Designing a minibinder for an HdeA/HdeB family chaperone

The target is an HdeA/HdeB family chaperone from an unclassified Hyphomicrobium.

Target sequence: MPRHSLVAIIPLLCAFSLPASAENAVDATTFTCAELAEVDASGSDSDHFGGAALLSWMAGYHATEDQGTVVDFDGLKEDIQRTVEFCKKNPRIGVYTASEKFMGENATEASSEAIDLATIKCQRIVDTADSNDNEGLGIILMWLAGYYASYAGDKMIDFDKLKTEGYEIGKACAQSRETGLVTVADKFMQRE

Starting binder: MSAEERFQELMDDLFSPDGDGLAGFLSGNSSRRRRRYSKKNYTFEDYFMDFFDPDYRKRLLKQ

Backbone model:
Amino acid sequence: MPRHSLVAIIPLLCAFSLPASAENAVDATTFTCAELAEVDASGSDSDHFGGAALLSWMAGYHATEDQGTVVDFDGLKEDIQRTVEFCKKNPRIGVYTASEKFMGENATEASSEAIDLATIKCQRIVDTADSNDNEGLGIILMWLAGYYASYAGDKMIDFDKLKTEGYEIGKACAQSRETGLVTVADKFMQRE
Amino acid sequence: MSAEERFQELMDDLFSPDGDGLAGFLSGNSSRRRRRYSKKNYTFEDYFMDFFDPDYRKRLLKQ
């Protein structure tokens, strides 16, 4: 077996390979409804947070086909519940497909209780961090990640990139609490 | 602790691949031995509402 010849060729080909940063990333379309149903049934708070964060990304991704940054909280609550119930009945379907159905195509119509996330100020982010609420930060950062990913059609969730973007957003928000959160996120999370 | 240090720490907790945050959970590195325990007993919806609805946490605490 001429390993030295193959090794020399393989290193050259690997030099033109895609970047290794994709290793701290997940393709959002690979998460199954069976997995979401298991997470929903779990008694673990960390499992429920993880599932909620995934669904937050899905909601943000599909928001560009719906009402953009305008979110009806009661409607979103219903759409999450419908997605989860659909997943329990359809375990082999992907969560991305289920969420597209109920958070995009058949999203609940906005009520008078809808809030435009563009009105959320950086003060909210600073207060959340000051209370050491990384779960709250995770929820909004995943929503924003999905929102900006949809403009590029990019379904990869790159956690190294999110860590850097979240840090930069947090730092910028600490320096200007009156600035809109979405205004700051536009600066750091735009894919194009 | 400075604001920059706090945000860096929170982002490391959330997105480092060997943590018990979102990167580990969603990538399938699901070693639940390092689970962060919380007393919230939140549903998926409660996590959304807690951040997005400023009065929601008050309503939860009333029950």

All structures and outcomes here are computed predictions, not laboratory measurements.

The first step makes two binder mutations, Ala3→Val and Tyr56→Phe, at residues that only graze the target's Ala174 and Lys77, respectively. If the binder takes on both, its engagement is predicted to be impaired, so the starting design stays. The variant cannot be placed reliably on the target, and such light contacts do not explain why.

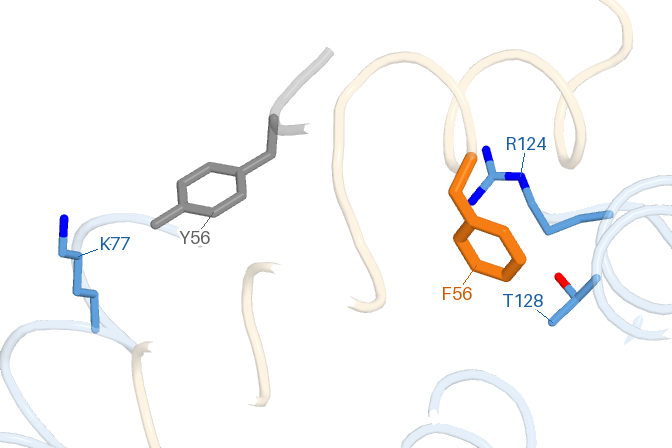
Tyr56→Phe overlaid on the earlier pose, with the old side chain gray, the new one orange, and target Lys77, Arg124 and Thr128 blue. Throughout, dashed lines are the polar contacts of just the one model drawn; the description keeps to bonds found in a majority of the models.

Next come Glu4→Pro, Phe15→Gln and Phe48→Ile. Glu4 rests on target Tyr167 and Lys171, Phe15 on target Leu141, Phe159 and Leu162, and Phe48 on target Leu55, Leu76 and Ile80. The variant is predicted to bind far less tightly and is dropped. No dependable pose emerges. Proline may disturb the first helix, and polar glutamine probably suits a greasy patch poorly.

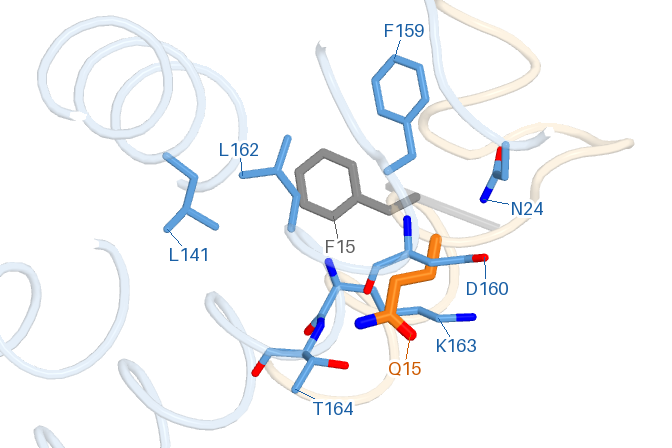
Phe15→Gln overlaid on the earlier pose, near target Leu141, Phe159 and Leu162.

Asp12→Glu lengthens a residue salt-bridged to target Lys163, while Phe48→Tyr adds a hydroxyl to the third-helix ring beside target Leu76 and Ile80. The computed effect is to reduce binding sharply, and neither is kept. With no trustworthy pose, one guess is that the hydroxyl is too bulky or polar for this site.

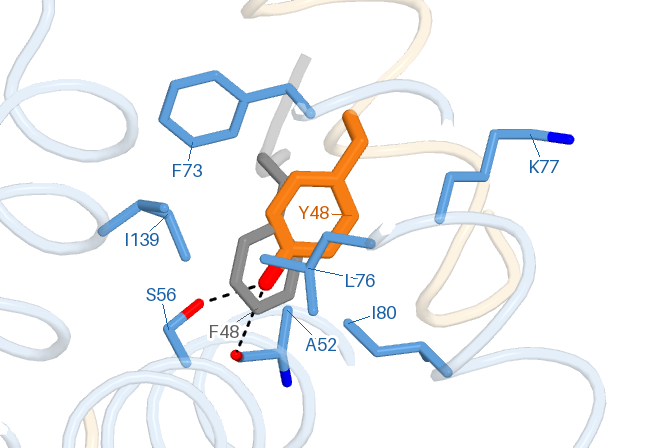
Phe48→Tyr among target Ala52, Ser56, Leu76 and Ile80.

Ser16→Asp changes a loop residue hydrogen-bonded to target Lys163, and Ser27→Thr a second-helix residue brushing target Val26. The pair stabilizes the modelled complex, giving the best design so far. Asp16 forms a salt bridge with that lysine, and Thr27, with its extra methyl, meets target Phe159. Either could account for the gain.

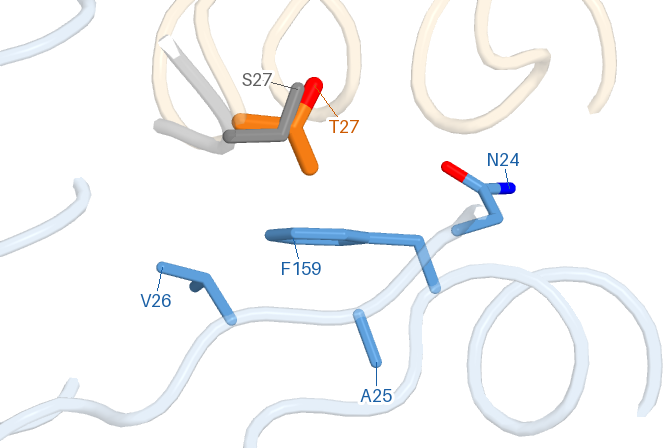
Ser27→Thr beside target Val26 and Phe159.

The next step combines Asp13→Gly, Met49→Gln and Asp53→Thr. Met49 lies against target Phe73, while the aspartates skim target Asn134 and Phe73. Adding these is expected to make binding weaker, so they are discarded. The binder shifts, Gln49 only brushes target Lys77, and the other two make no lasting contact. Lost hydrophobic packing or a helix loosened by glycine may be responsible.

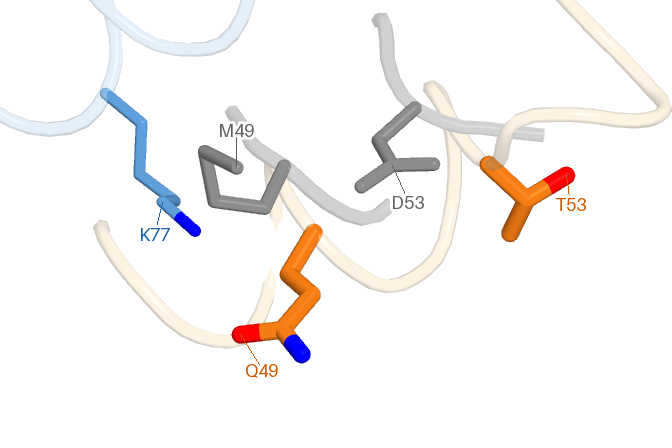
Met49→Gln and Asp53→Thr with target Lys77, the old binder overlaid on the new pose.

Ser38→Arg and Asn41→Tyr alter loop residues that hydrogen-bond to target Asp45, the latter through a backbone contact. With both, predicted engagement is severely impaired, and the best design so far stands. There is no reliable pose to inspect, but bulky side chains may keep this loop from settling against the target.

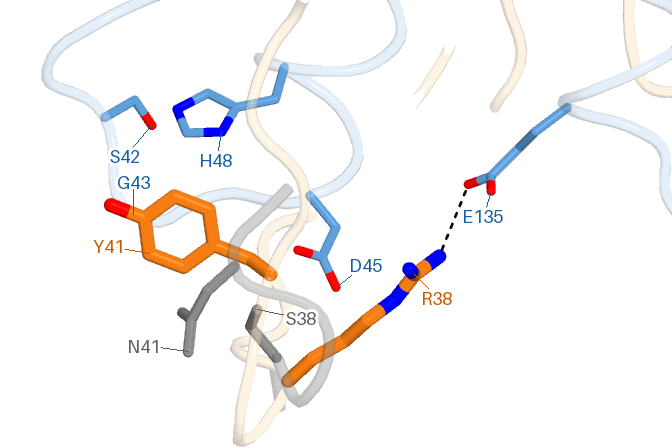
Ser38→Arg and Asn41→Tyr near target Asp45, His48 and Glu135.

Asp13→Ser comes with Tyr47→Lys. Asp13 hardly reaches target Asn134, whereas Tyr47 hydrogen-bonds to the backbone of target Asp45 and nestles among target His48, Phe49, Ala52, Glu135 and Ile139. This variant is predicted to bind much less tightly and is rejected. Its placement is uncertain, plausibly because a flexible, charged lysine cannot replace the ring's packing.

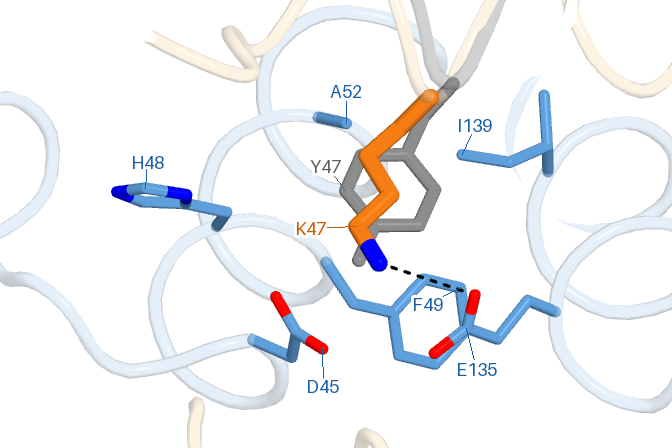
Tyr47→Lys among target Asp45, His48, Phe49 and Ile139.

Asp12→Glu and Phe48→Ile return, joined by Leu22→Ile. Asp12 pairs with target Lys163, Leu22 touches target Phe49 and Met142, and Phe48 sits against target Leu55 and Ile80. The computed effect is to improve binding, and all three carry forward. Ile22 adds target Phe159 and Ile48 trades target Leu76 for Ile139, while Glu12 loses the salt bridge. The isoleucines may simply fit better. In hindsight, the earlier losses involving Asp12→Glu and Phe48→Ile probably came from their companions.

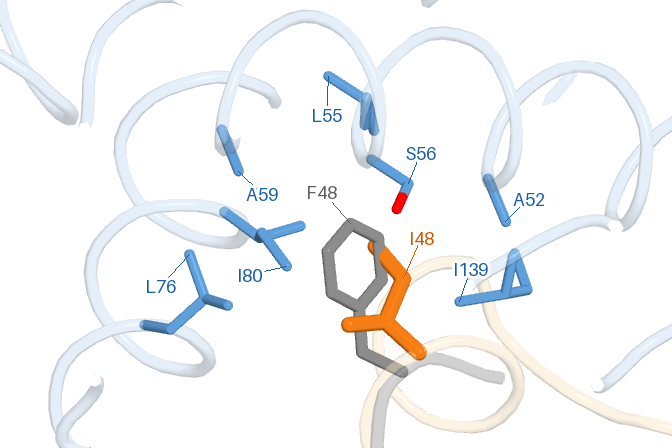
Phe48→Ile among target Leu55, Leu76, Ile80 and Ile139.

Gln8→Leu changes a neighbor of target Tyr167, and Phe52→Ala removes a ring touching target Phe73, Leu117, Ile140 and Trp143. Together they destabilize the modelled complex and are set aside. Leu8 still meets the tyrosine, but Ala52 retains only target Phe73. The lost packing is a possible cause, though the leucine cannot be excluded.

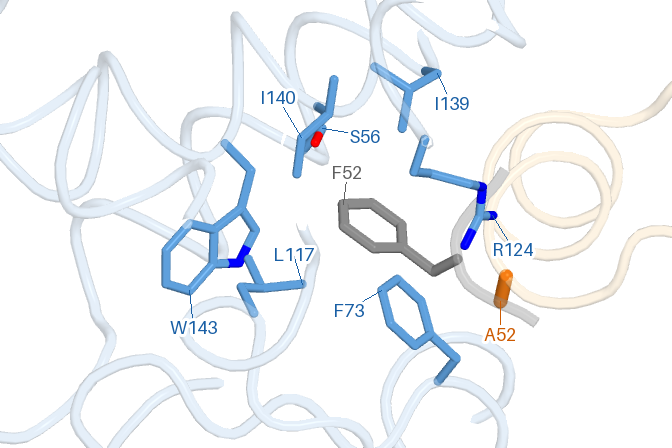
Phe52→Ala near target Phe73, Leu117, Ile140 and Trp143.

Met49→Lys replaces a side chain now resting on target Phe73 and Lys77, while Phe52→Gly removes that same ring. Predicted binding becomes far weaker, so neither stays. Lys49 puts a positive charge near target Lys77, and Gly52 scarcely reaches the target. Charge repulsion and a floppier third helix could both contribute.

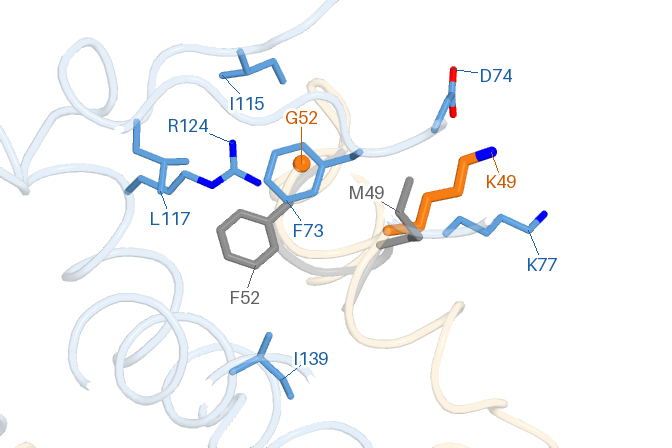
Phe52→Gly and Met49→Lys near target Phe73, Lys77 and Ile115.

Now Phe52→Ala is paired with Phe51→Ala, whose original ring contacts target Arg124, Gly136 and Ile140. If the binder takes on both, its engagement is predicted to be enhanced, making this the best design so far. Ala51 keeps a backbone hydrogen bond to target Arg124, Ala52 touches target Phe73, and binder Lys40 regains a salt bridge to target Glu135. Perhaps trimming both rings lets the helix and preceding loop seat better. Phe52 is evidently dispensable in this setting.

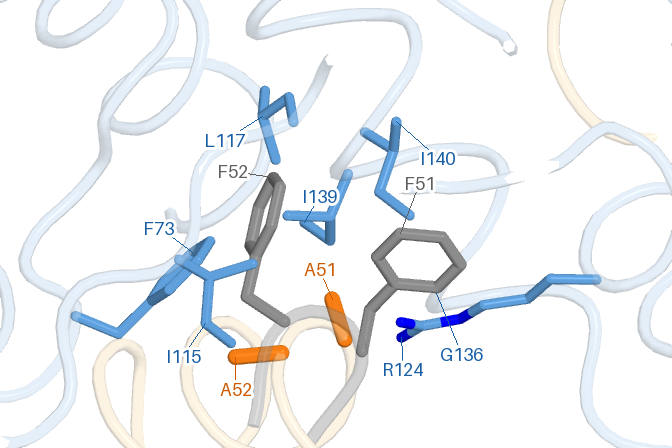
Phe51→Ala and Phe52→Ala near target Phe73, Arg124 and Ile139.

Leu26→Phe enlarges a residue against target Phe31, Leu54 and Phe159, and Asp50→Tyr removes a negative charge near target Asp133. The variant is computed to bind far less tightly and is dropped. Phe26 reaches further across the target and Tyr50 leans on target Glu135, but binder Lys40 loses its bonds to target Asp45 and Glu135. The added bulk may unsettle the loop.

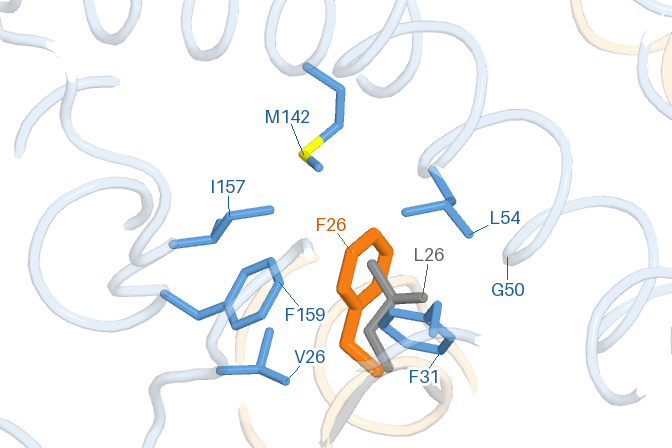
Leu26→Phe among target Phe31, Leu54, Met142 and Phe159.

Gln8→Leu, beside target Tyr167, is next tried with Asp50→Thr, near the like charge of target Asp133. The predicted effect is to reduce binding greatly, and the pair is discarded. Leu8 keeps its contact and Thr50 only skims the surface. Binder Arg57 gains a salt bridge to target Asp133 while binder Lys40 loses its own, a trade that hardly explains so large a loss.

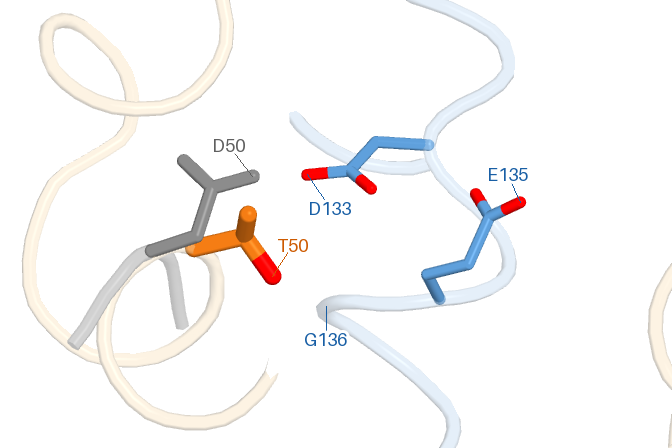
Asp50→Thr near target Asp133, Glu135 and Gly136.

Ser38→Ala changes a residue hydrogen-bonded to target Asp45, and Met49→Glu one lying on target Phe73 and Lys77. They strongly destabilize the modelled complex and are not kept. Glu49 forms a salt bridge with the lysine but leaves the ring, and Ala38 loses the hydrogen bond. The new charge pair apparently cannot cover those losses.

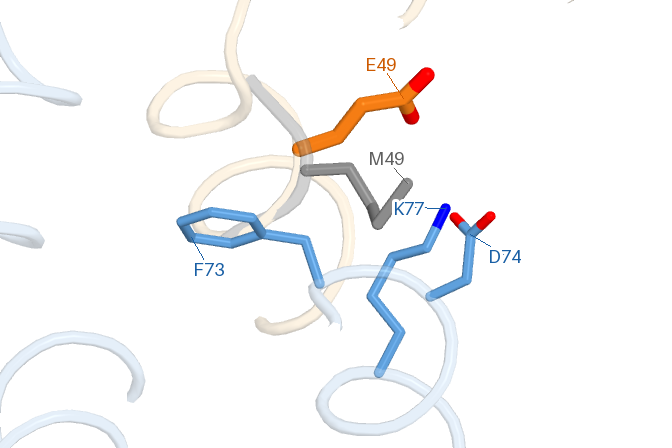
Met49→Glu beside target Phe73, Asp74 and Lys77.

Tyr42→Trp changes a loop residue with backbone hydrogen bonds to target Asp45 and His48, while Asp50→Thr again removes the charge near target Asp133. Adding them is expected to make binding tighter, and both carry forward. Trp42 keeps the bond to the histidine, Thr50 has no lasting contact, and binder Arg57 pairs with target Asp133. Relieved repulsion may help, but that also applied alongside Gln8→Leu, so the accompanying mutation seems decisive.

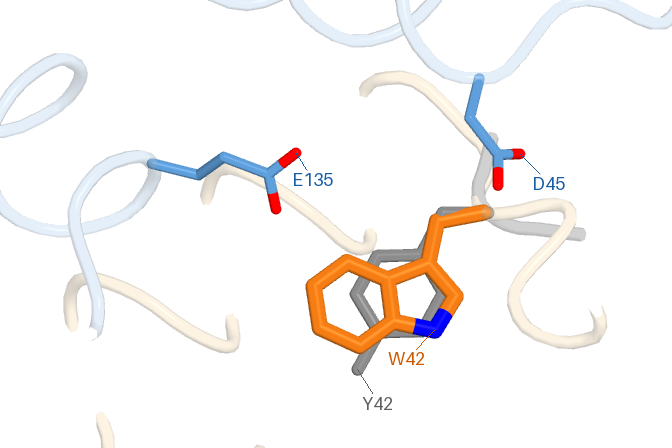
Tyr42→Trp with target Asp45 and Glu135.

Gln8→Leu and Met49→Glu then come together, at residues touching target Tyr167 and Phe73, respectively. With these, predicted engagement is badly impaired, and the best design so far stands. Leu8 stays on the tyrosine, while Glu49 pairs with target Lys77 but also approaches the negative target Asp74. Repulsion and lost methionine packing are plausible costs.

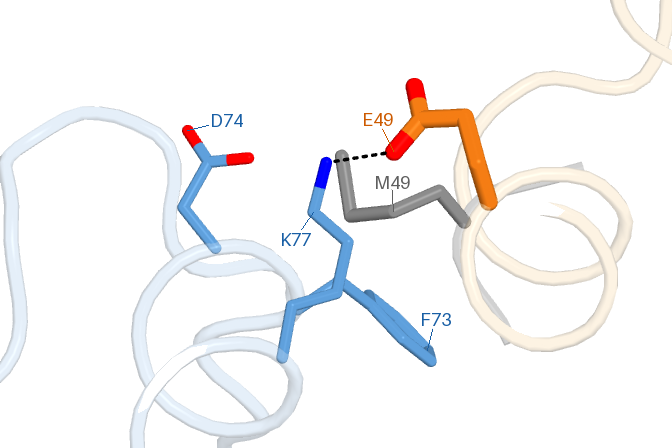
Met49→Glu near target Phe73, Asp74 and Lys77.

Ala3→Lys, Asp20→Gly and Lys39→Ser alter peripheral residues: Ala3 grazes target Ala174, and the others lack consistent contacts. The variant is predicted to bind less tightly and is rejected. Lys3 meets target Val126 and pairs with target Asp130, but sits near the positive target Arg177, while Ser39 brushes target Asp45. Repulsion or extra loop flexibility may outweigh the gains.

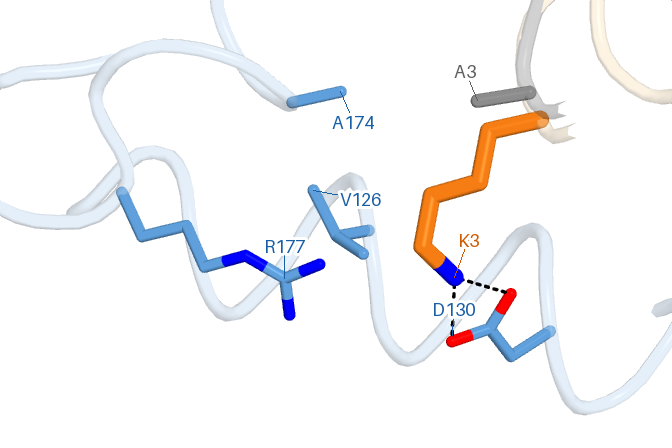
Ala3→Lys near target Val126, Asp130, Ala174 and Arg177.

The best design overall carries Asp12→Glu, Ser16→Asp, Leu22→Ile, Ser27→Thr, Tyr42→Trp, Phe48→Ile, Asp50→Thr, Phe51→Ala and Phe52→Ala. Its interface is modelled with confidence, and its predicted binding is far better than the starting design's.

Final binder: MSAEERFQELMEDLFDPDGDGIAGFLTGNSSRRRRRYSKKNWTFEDYIMTAADPDYRKRLLKQ

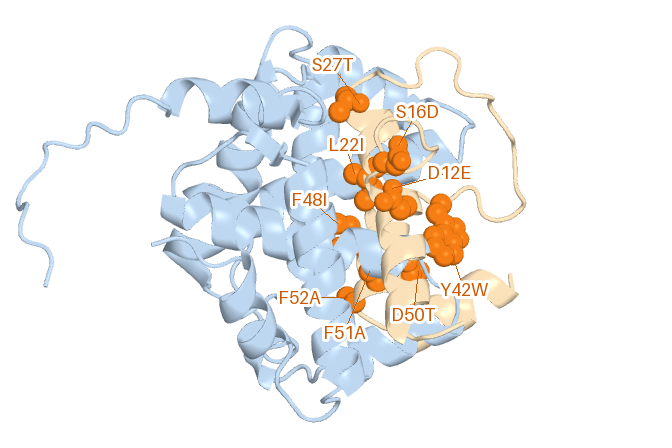
The final complex, with the target pale blue, the binder pale orange and the mutated side chains as orange spheres.

The predictions favor a broad hydrophobic interface. Binder Phe7, Met11, Leu14 and Phe15 cover the target around Leu137, Leu141 and Tyr167, while binder Ile22, Leu26 and Thr27 gather at target Phe159. Binder Phe44 and Tyr47 lay their rings against target His48 and Ala52. Nearby, the favored binder has isoleucine rather than tyrosine at 48, methionine at 49 against target Phe73, a small neutral residue at 50, and alanines at both 51 and 52. Polar contacts border this core: binder Ser38 and Asn41 with target Asp45, binder Lys40 with target Glu135, and binder Arg57 with target Asp133.

The predictions disfavor polar replacements for binder Phe15, Tyr47 or Met49, extra bulk at 26, 38, 41 or 50, and proline or glycine in the helices. Every variant with Leu8 also loses, for reasons its contacts do not reveal. Because the mutations always came in groups, each of these single-position preferences remains an inference.